User: The site on this GNAT family acetyltransferase from a Lachnospiraceae bacterium mixes aromatic rings, exposed backbone and charges of both signs. How can a 78-residue minibinder cover the greasy parts while satisfying the polar ones?

Target: MIQTDMLHRPNLNYIKKERFTGSLNGLRYAIYKEVRDEEHTVLMACSYPEPFCFEKTPEEQKKYKEFEFSEEGLNEAINWLGSEE

Starting binder: GPDFPEFNFNFEGEDDPISALYNRFDALASLPKPLMRRGLRRLRRRARRYARKLPRREARRFRAVLRQESRRIRRLLQ

The predicted pose of the binder on its target:
């Protein structure tokens, strides 16, 4: 059963290849890799409202947070997204 | 255009099919409404076929996402 943990956690290998976007109860969210320089890569999480996709949603409506690009950082990102209202 | 933009409606070989399902719905939401309607029908058909191949617990989760995201797309089409 996935109700209490309805935020889908993409695996890290997926995020290495492309941005993940998901939905839960009116919350839209993205989790993606961002390269800051040759040796500094972070995991970005972004929450935003319905109804538009990530690209079409105005930037002023987006909330971002940066995490380590790691399994621990991904867990923290999911926790942060789950606390967003 | 005369060709429907190439969406990957195939889930075979996907190691994270739930993530792929979400992302394909997101890509679908960026299309003009006529294409969004056609894409929704195709994506649902392919996703339902794929879900029959999944173990019971995975299939339930996959279908739950399919229902959730389909409702979201239908609201956009109203």
């Amino acid at each position: 059963m996935i109700q209490t943990d309805m935020l889908h956690r993409p695996n890290l290998n997926y995020i290495k290849k492309e941005r993940f976007t998901g939905s839960l109860n009116g919350l839209r969210y993205a989790i993606y890799k961002e390269v800051r320089d040759e040796e500094h890569t972070v995991l970005m999480a972004c929450s935003y409202p319905e109804p538009f996709c990530f690209e079409k949603t105005p930037e002023e409506q987006k909330k971002y947070k940066e995490f380590e690009f790691s399994e621990e950082g991904l867990n923290e990102a999911i926790n942060w997204l789950g606390s967003e209202e | 255009g005369p060709d429907f933009p190439e969406f990957n409606f195939n889930f075979e070989g996907e190691d994270d099919p739930i993530s792929a399902l979400y992302n394909r719905f997101d890509a679908l939401a960026s299309l003009p409404k006529p294409l969004m309607r056609r894409g929704l029908r195709r994506l649902r058909r392919r996703a339902r076929r794929y879900a029959r191949k999944l173990p019971r617990r995975e299939a339930r989760r996959f279908r739950a996402v399919l229902r959730q995201e389909s409702r979201r797309i239908r609201r956009l089409l109203q």

Expert: Single replacements probe that, each compared with the incumbent, the best design so far. All structures and binding effects here are computed predictions, with nothing measured in a laboratory.

User: In the binder's first helix, Y22 lies against target H8, F20, G22 and S23, hydrogen-bonding to the S23 backbone. Is Y22H predicted to outperform the incumbent?

Expert: No, it underperforms. Histidine keeps the other partners but loses S23, probably because its smaller ring falls short.

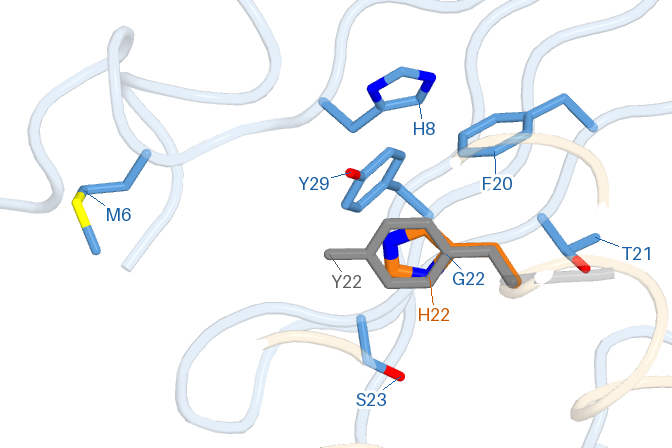
Y22H near target H8, F20 and S23, with the old side chain gray, the new one orange and target residues blue. In every panel, a dashed line is a polar contact in that particular model; the text follows the consensus of the predictions, so the two can differ.

User: Binder E69, in the third helix, hydrogen-bonds to target S23. Does E69R enhance binding?

Expert: Predicted binding is essentially unaltered. Arginine only grazes S23, suggesting that this bond contributes little.

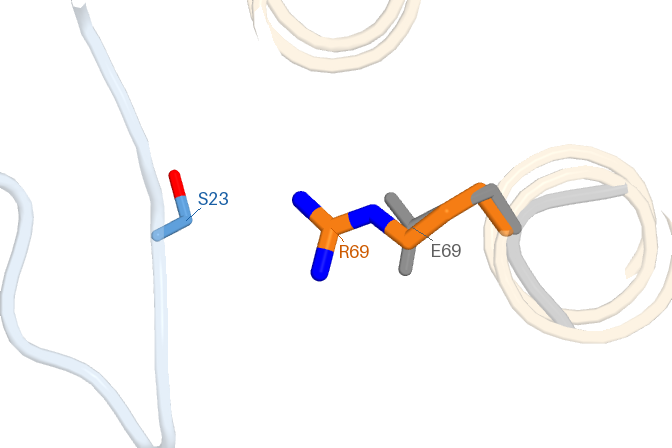
E69R near target S23, with the old binder overlaid on the new pose.

User: Binder R61, also in the third helix, hydrogen-bonds to target H8. How does R61A fare?

Expert: About equally in the predictions. Alanine makes no lasting contact, so this bond also seems dispensable.

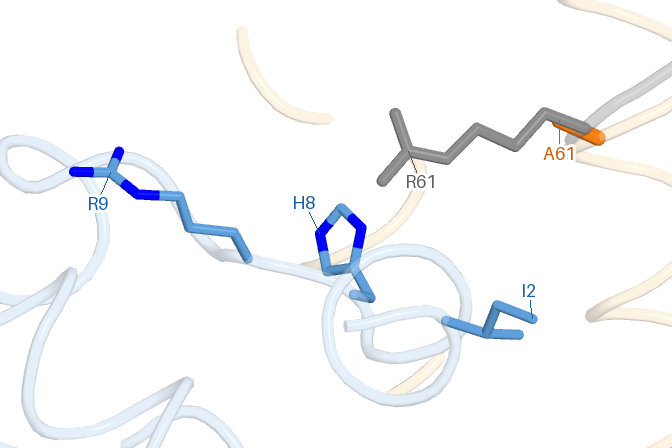
R61A near target I2, H8 and R9.

User: Binder S19, in the first helix, hydrogen-bonds to target H8 and rests against Y14 and F20. Does S19D beat the incumbent?

Expert: Its predicted performance is on par. Aspartate keeps those partners, adding target P10 and a bond to the N11 backbone. Binder D16 loses its own hold on N11, which may cancel the gain.

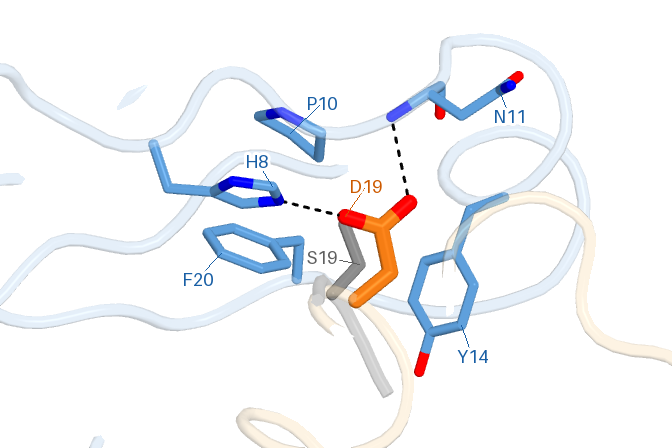
S19D among target H8, P10, N11, Y14 and F20.

User: Further along that helix, binder D26 hydrogen-bonds to target T21, touches C53 and forms a salt bridge with R28, near negatively charged E55. Does D26E strengthen binding?

Expert: Yes, predicted binding is enhanced, and this becomes the incumbent. Glutamate keeps T21, C53 and R28 and bonds to the target's F54 backbone. The extra methylene probably provides that reach while easing repulsion from E55.

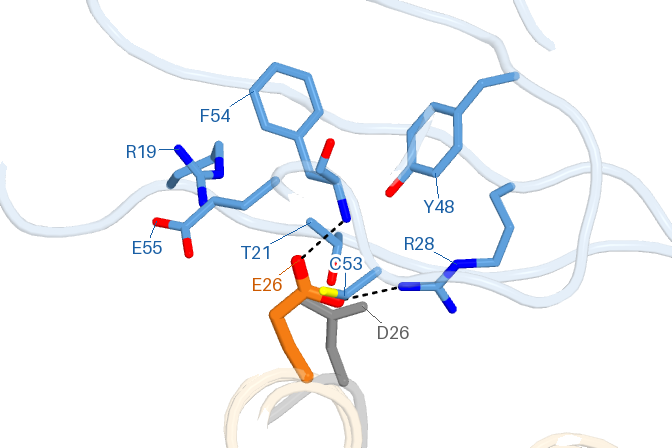
D26E among target T21, R28, C53, F54 and E55.

User: Binder R75, in the third helix, forms a salt bridge with target E50. How does R75H compare?

Expert: It is predicted to fare about equally. Histidine leans on target P51 instead, perhaps offsetting the lost bridge.

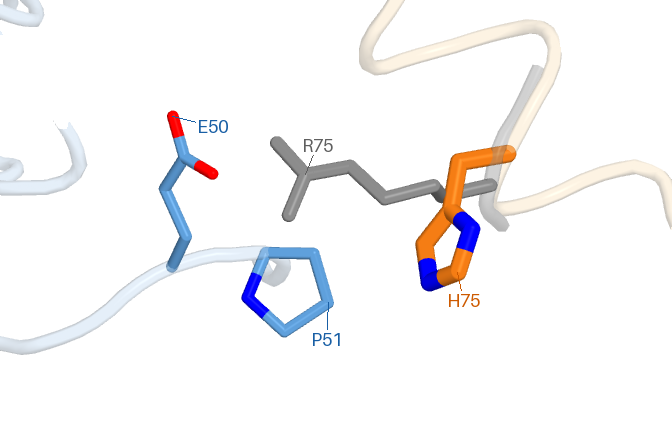
R75H beside target E50 and P51.

User: Nearby, binder R72 lies against target E50, P51 and the like-charged R28, and bonds to the P51 backbone. Does R72E outperform the incumbent?

Expert: No, it is predicted to do far worse. Glutamate finds no stable contact, and the pose shifts. It cannot donate that hydrogen bond, and E50 may repel it.

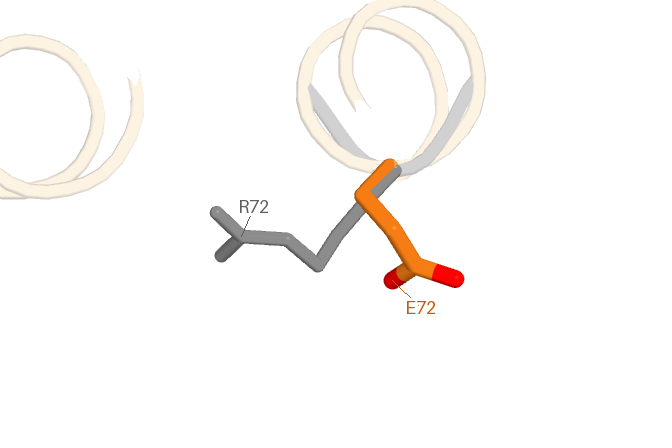
R72E with the old binder overlaid on the new pose and no target residue close enough to draw.

User: Binder Y22 now covers target F20 through S23, still bonding to the S23 backbone. Does Y22N improve binding?

Expert: No, predicted binding is diminished. Asparagine reaches only F20 and T21, so it probably covers too little surface.

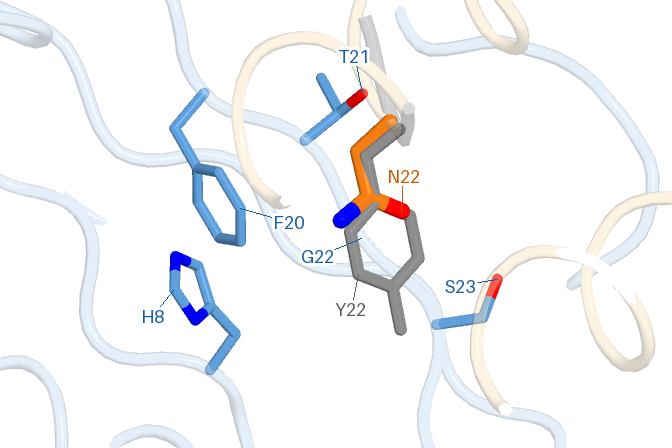
Y22N beside target H8 and F20 through S23.

User: How does Y22H fare against that same stretch, with binder E26 in place?

Expert: Worse again in the predictions. Histidine touches target H8, F20 and G22 but misses T21 and S23, again suggesting insufficient reach.

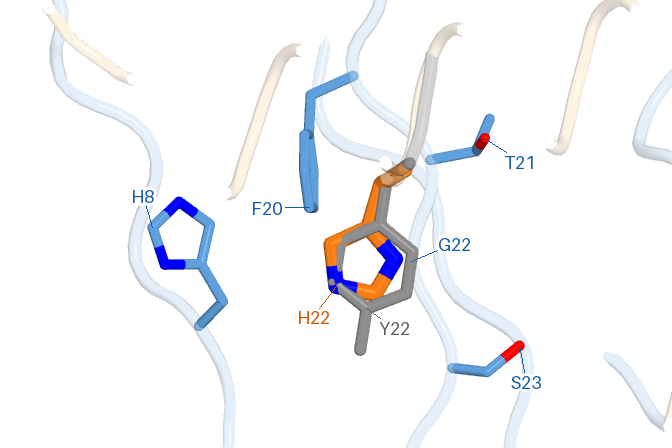
Y22H beside target H8 and F20 through S23.

User: Does Y22F, which removes the hydroxyl from that tyrosine, outperform the incumbent?

Expert: Yes, it is predicted to, and it takes over. Phenylalanine covers target H8 and all of F20 through S23 without the hydrogen bond. Across these replacements, broad coverage by a nonpolar ring appears to be what counts.

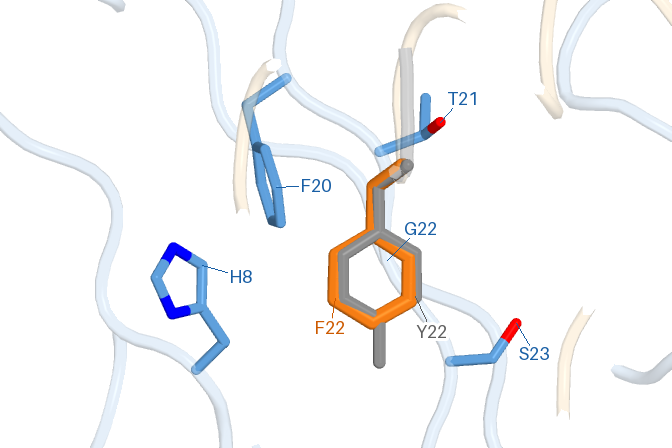
Y22F beside target H8 and F20 through S23.

User: In the loop before the first helix, binder D16 touches target N11 and hydrogen-bonds to its backbone and to H8. Is binding enhanced by D16Q?

Expert: Yes, in the predictions, making this the new incumbent. Glutamine nestles against target H8, P10 and N11 and bonds to the R9 and N11 backbone. Its longer, neutral side chain can both donate and accept hydrogen bonds, which probably suits this loop.

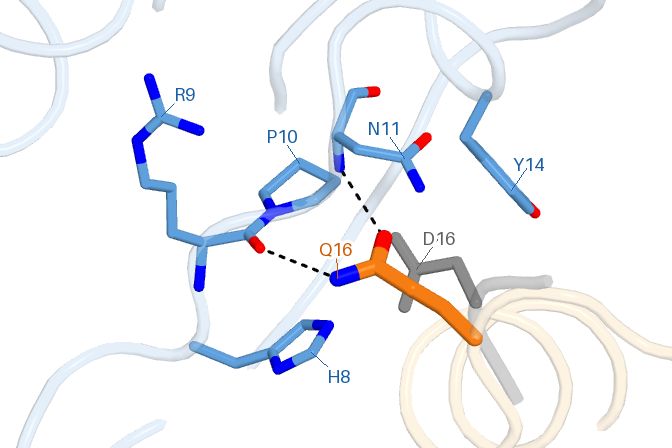
D16Q along target H8 through N11.

User: Binder Q68, in the third helix, rests on target S23 and bonds to its backbone. How does Q68R fare?

Expert: Far worse in the predictions. Arginine bonds to S23 but loses the backbone bond, and binder F22 slips off that residue. The added bulk may disturb neighboring contacts.

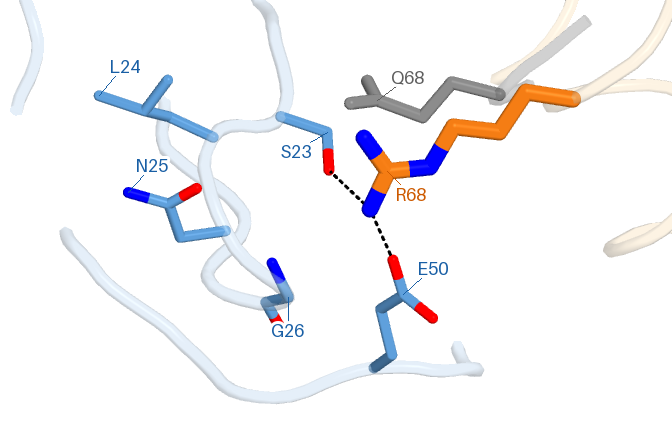
Q68R near target S23, L24, N25 and E50.

User: Binder N23, in the first helix, hydrogen-bonds to target Y14 and E18. Does N23T beat the incumbent?

Expert: No, it is predicted to underperform badly. Threonine bonds to target T21 instead, apparently too short to bridge the original pair.

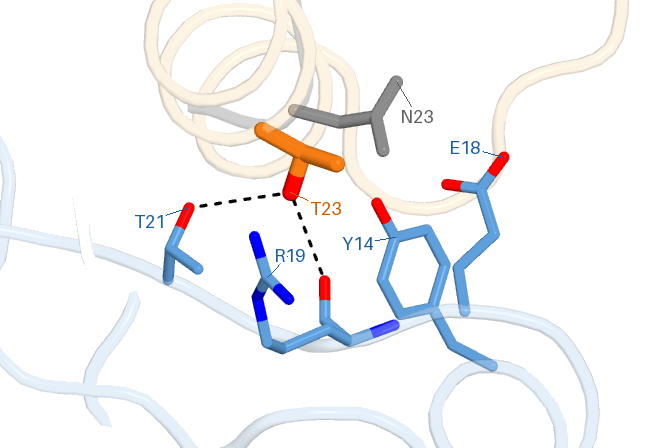
N23T near target Y14, E18 and T21.

User: Binder S19 still bonds to target H8 and touches Y14 and F20. Does S19F enhance binding?

Expert: No, predicted binding falls sharply. The ring contacts target H8, R9, P10 and F20 but loses the hydrogen bond. Since aspartate is tolerated, this spot likely needs something small and polar.

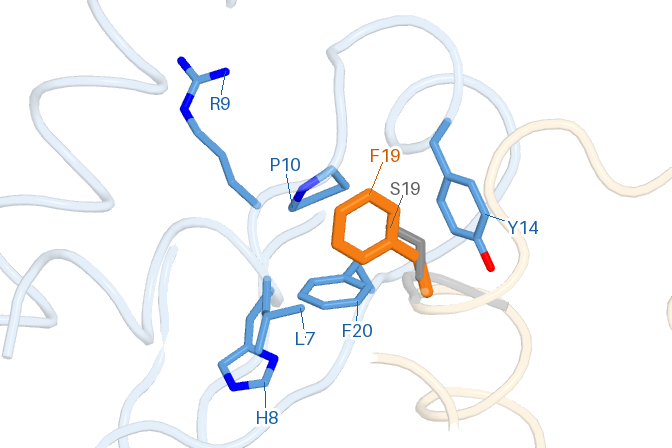
S19F among target H8, R9, P10, Y14 and F20.

User: Returning to binder N23 and its bonds to target Y14 and E18, how does N23R fare?

Expert: It is predicted to fare far worse, despite bonding to Y14 and forming a salt bridge with E18. Those contacts don't explain the drop, though binder D15 and Q16 each lose a hydrogen bond, hinting at a disturbed fit.

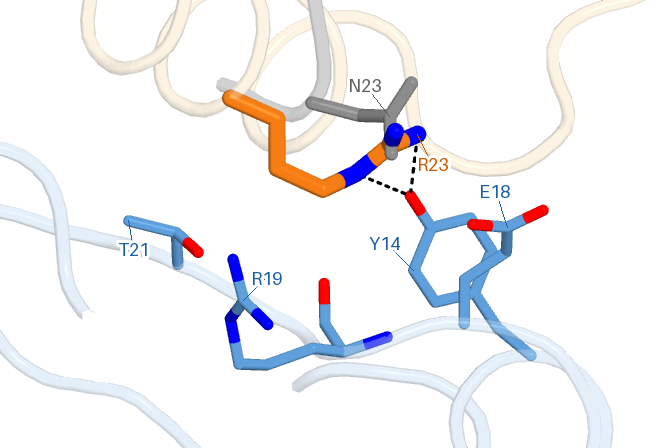
N23R near target Y14, E18 and R19.

User: Binder R61 now only brushes target M6. Does R61A outperform this incumbent?

Expert: No, predicted performance is on par. Alanine has no persistent contact, and there seems little to lose here.

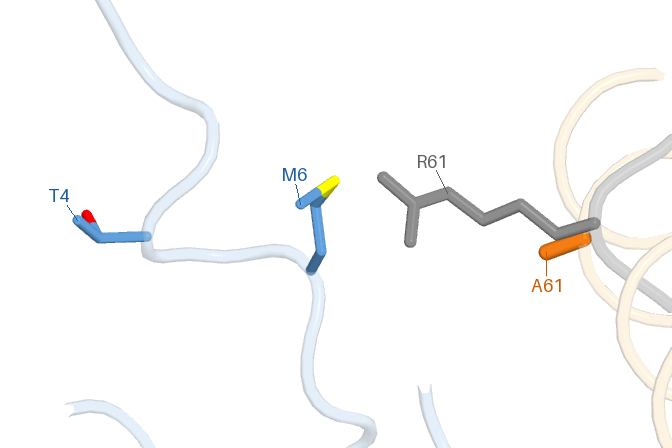
R61A near target T4 and M6.

User: Binder E26 engages target T21, R28, C53 and the F54 backbone. Does E26D enhance binding in the present design?

Expert: No, predicted binding is greatly diminished. Aspartate pairs with target R19 and R28 and still touches T21 and C53, but loses the hydrogen bonds to T21 and F54. Reach seems more valuable than another salt bridge.

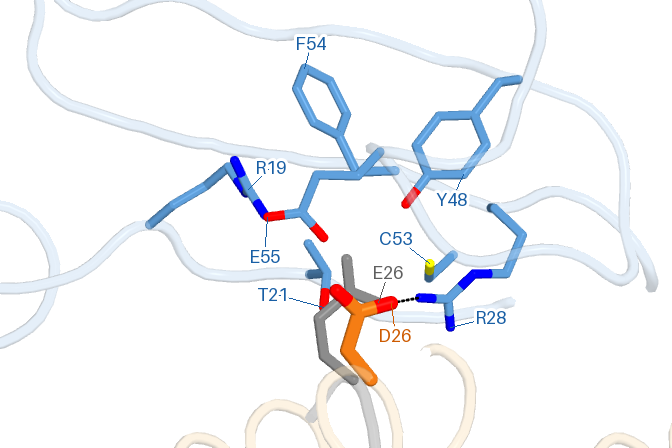
E26D among target R19, T21, R28, C53 and F54.

User: Binder R72 still lies against target R28, E50 and P51, bonding to the P51 backbone. How does R72K fare?

Expert: Far worse in the predictions, with no reliable pose from which to read contacts. Positive charge alone seems insufficient; arginine's length and flat guanidinium group may be needed.

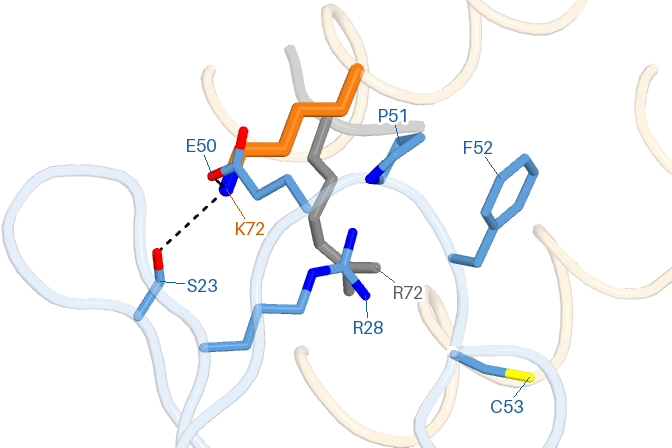
R72K near target R28, E50 and P51.

User: Binder D15, in the loop, hydrogen-bonds to target N11. Does D15V outperform the incumbent?

Expert: No, it is predicted to underperform. Valine makes no lasting contact, and binder Q16 stops resting on N11. A polar side chain here probably helps seat the loop.

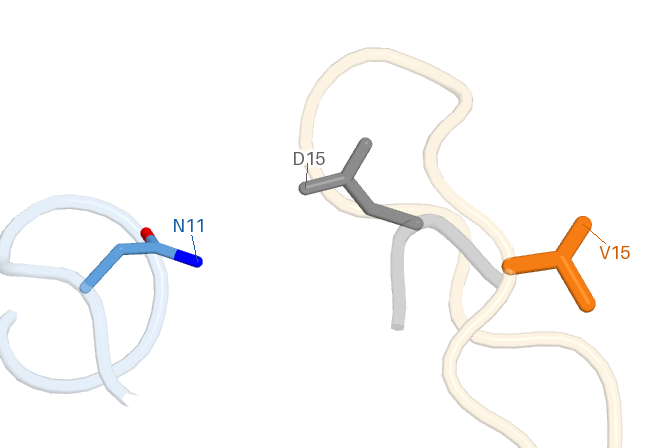
D15V near target N11.

User: Which design is best overall?

Expert: The one carrying D26E, Y22F and D16Q. It has a confidently modelled interface and is predicted to bind far better than the start.

Final binder: GPDFPEFNFNFEGEDQPISALFNRFEALASLPKPLMRRGLRRLRRRARRYARKLPRREARRFRAVLRQESRRIRRLLQ

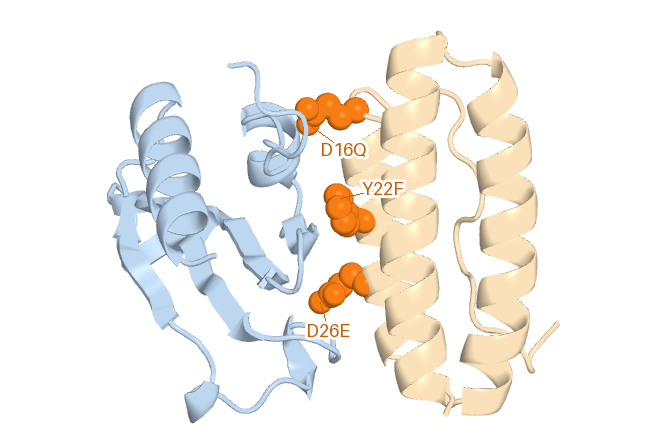
The final complex, with the target pale blue, the binder pale orange and the side chains that differ from the start as orange spheres.

User: What does this target want from a binder?

Expert: In the first helix, the predictions favor a nonpolar aromatic ring at binder position 22, covering target H8 and F20 through S23, and glutamate at 26, reaching target T21, R28 and the F54 backbone. They also favor a small polar residue at 19 and asparagine at 23.

In the binder's loop, they favor D15 and Q16 against the target loop around N11. In the third helix, they favor Q68 on target S23 and R72 on target P51, while binder positions 61, 69 and 75 tolerate the replacements tried.

They argue against smaller polar side chains at binder position 22, shortening 26, adding bulk at 19 or 68, valine at 15, threonine or arginine at 23, and lysine or glutamate at 72. Fit and reach appear to matter more here than extra salt bridges.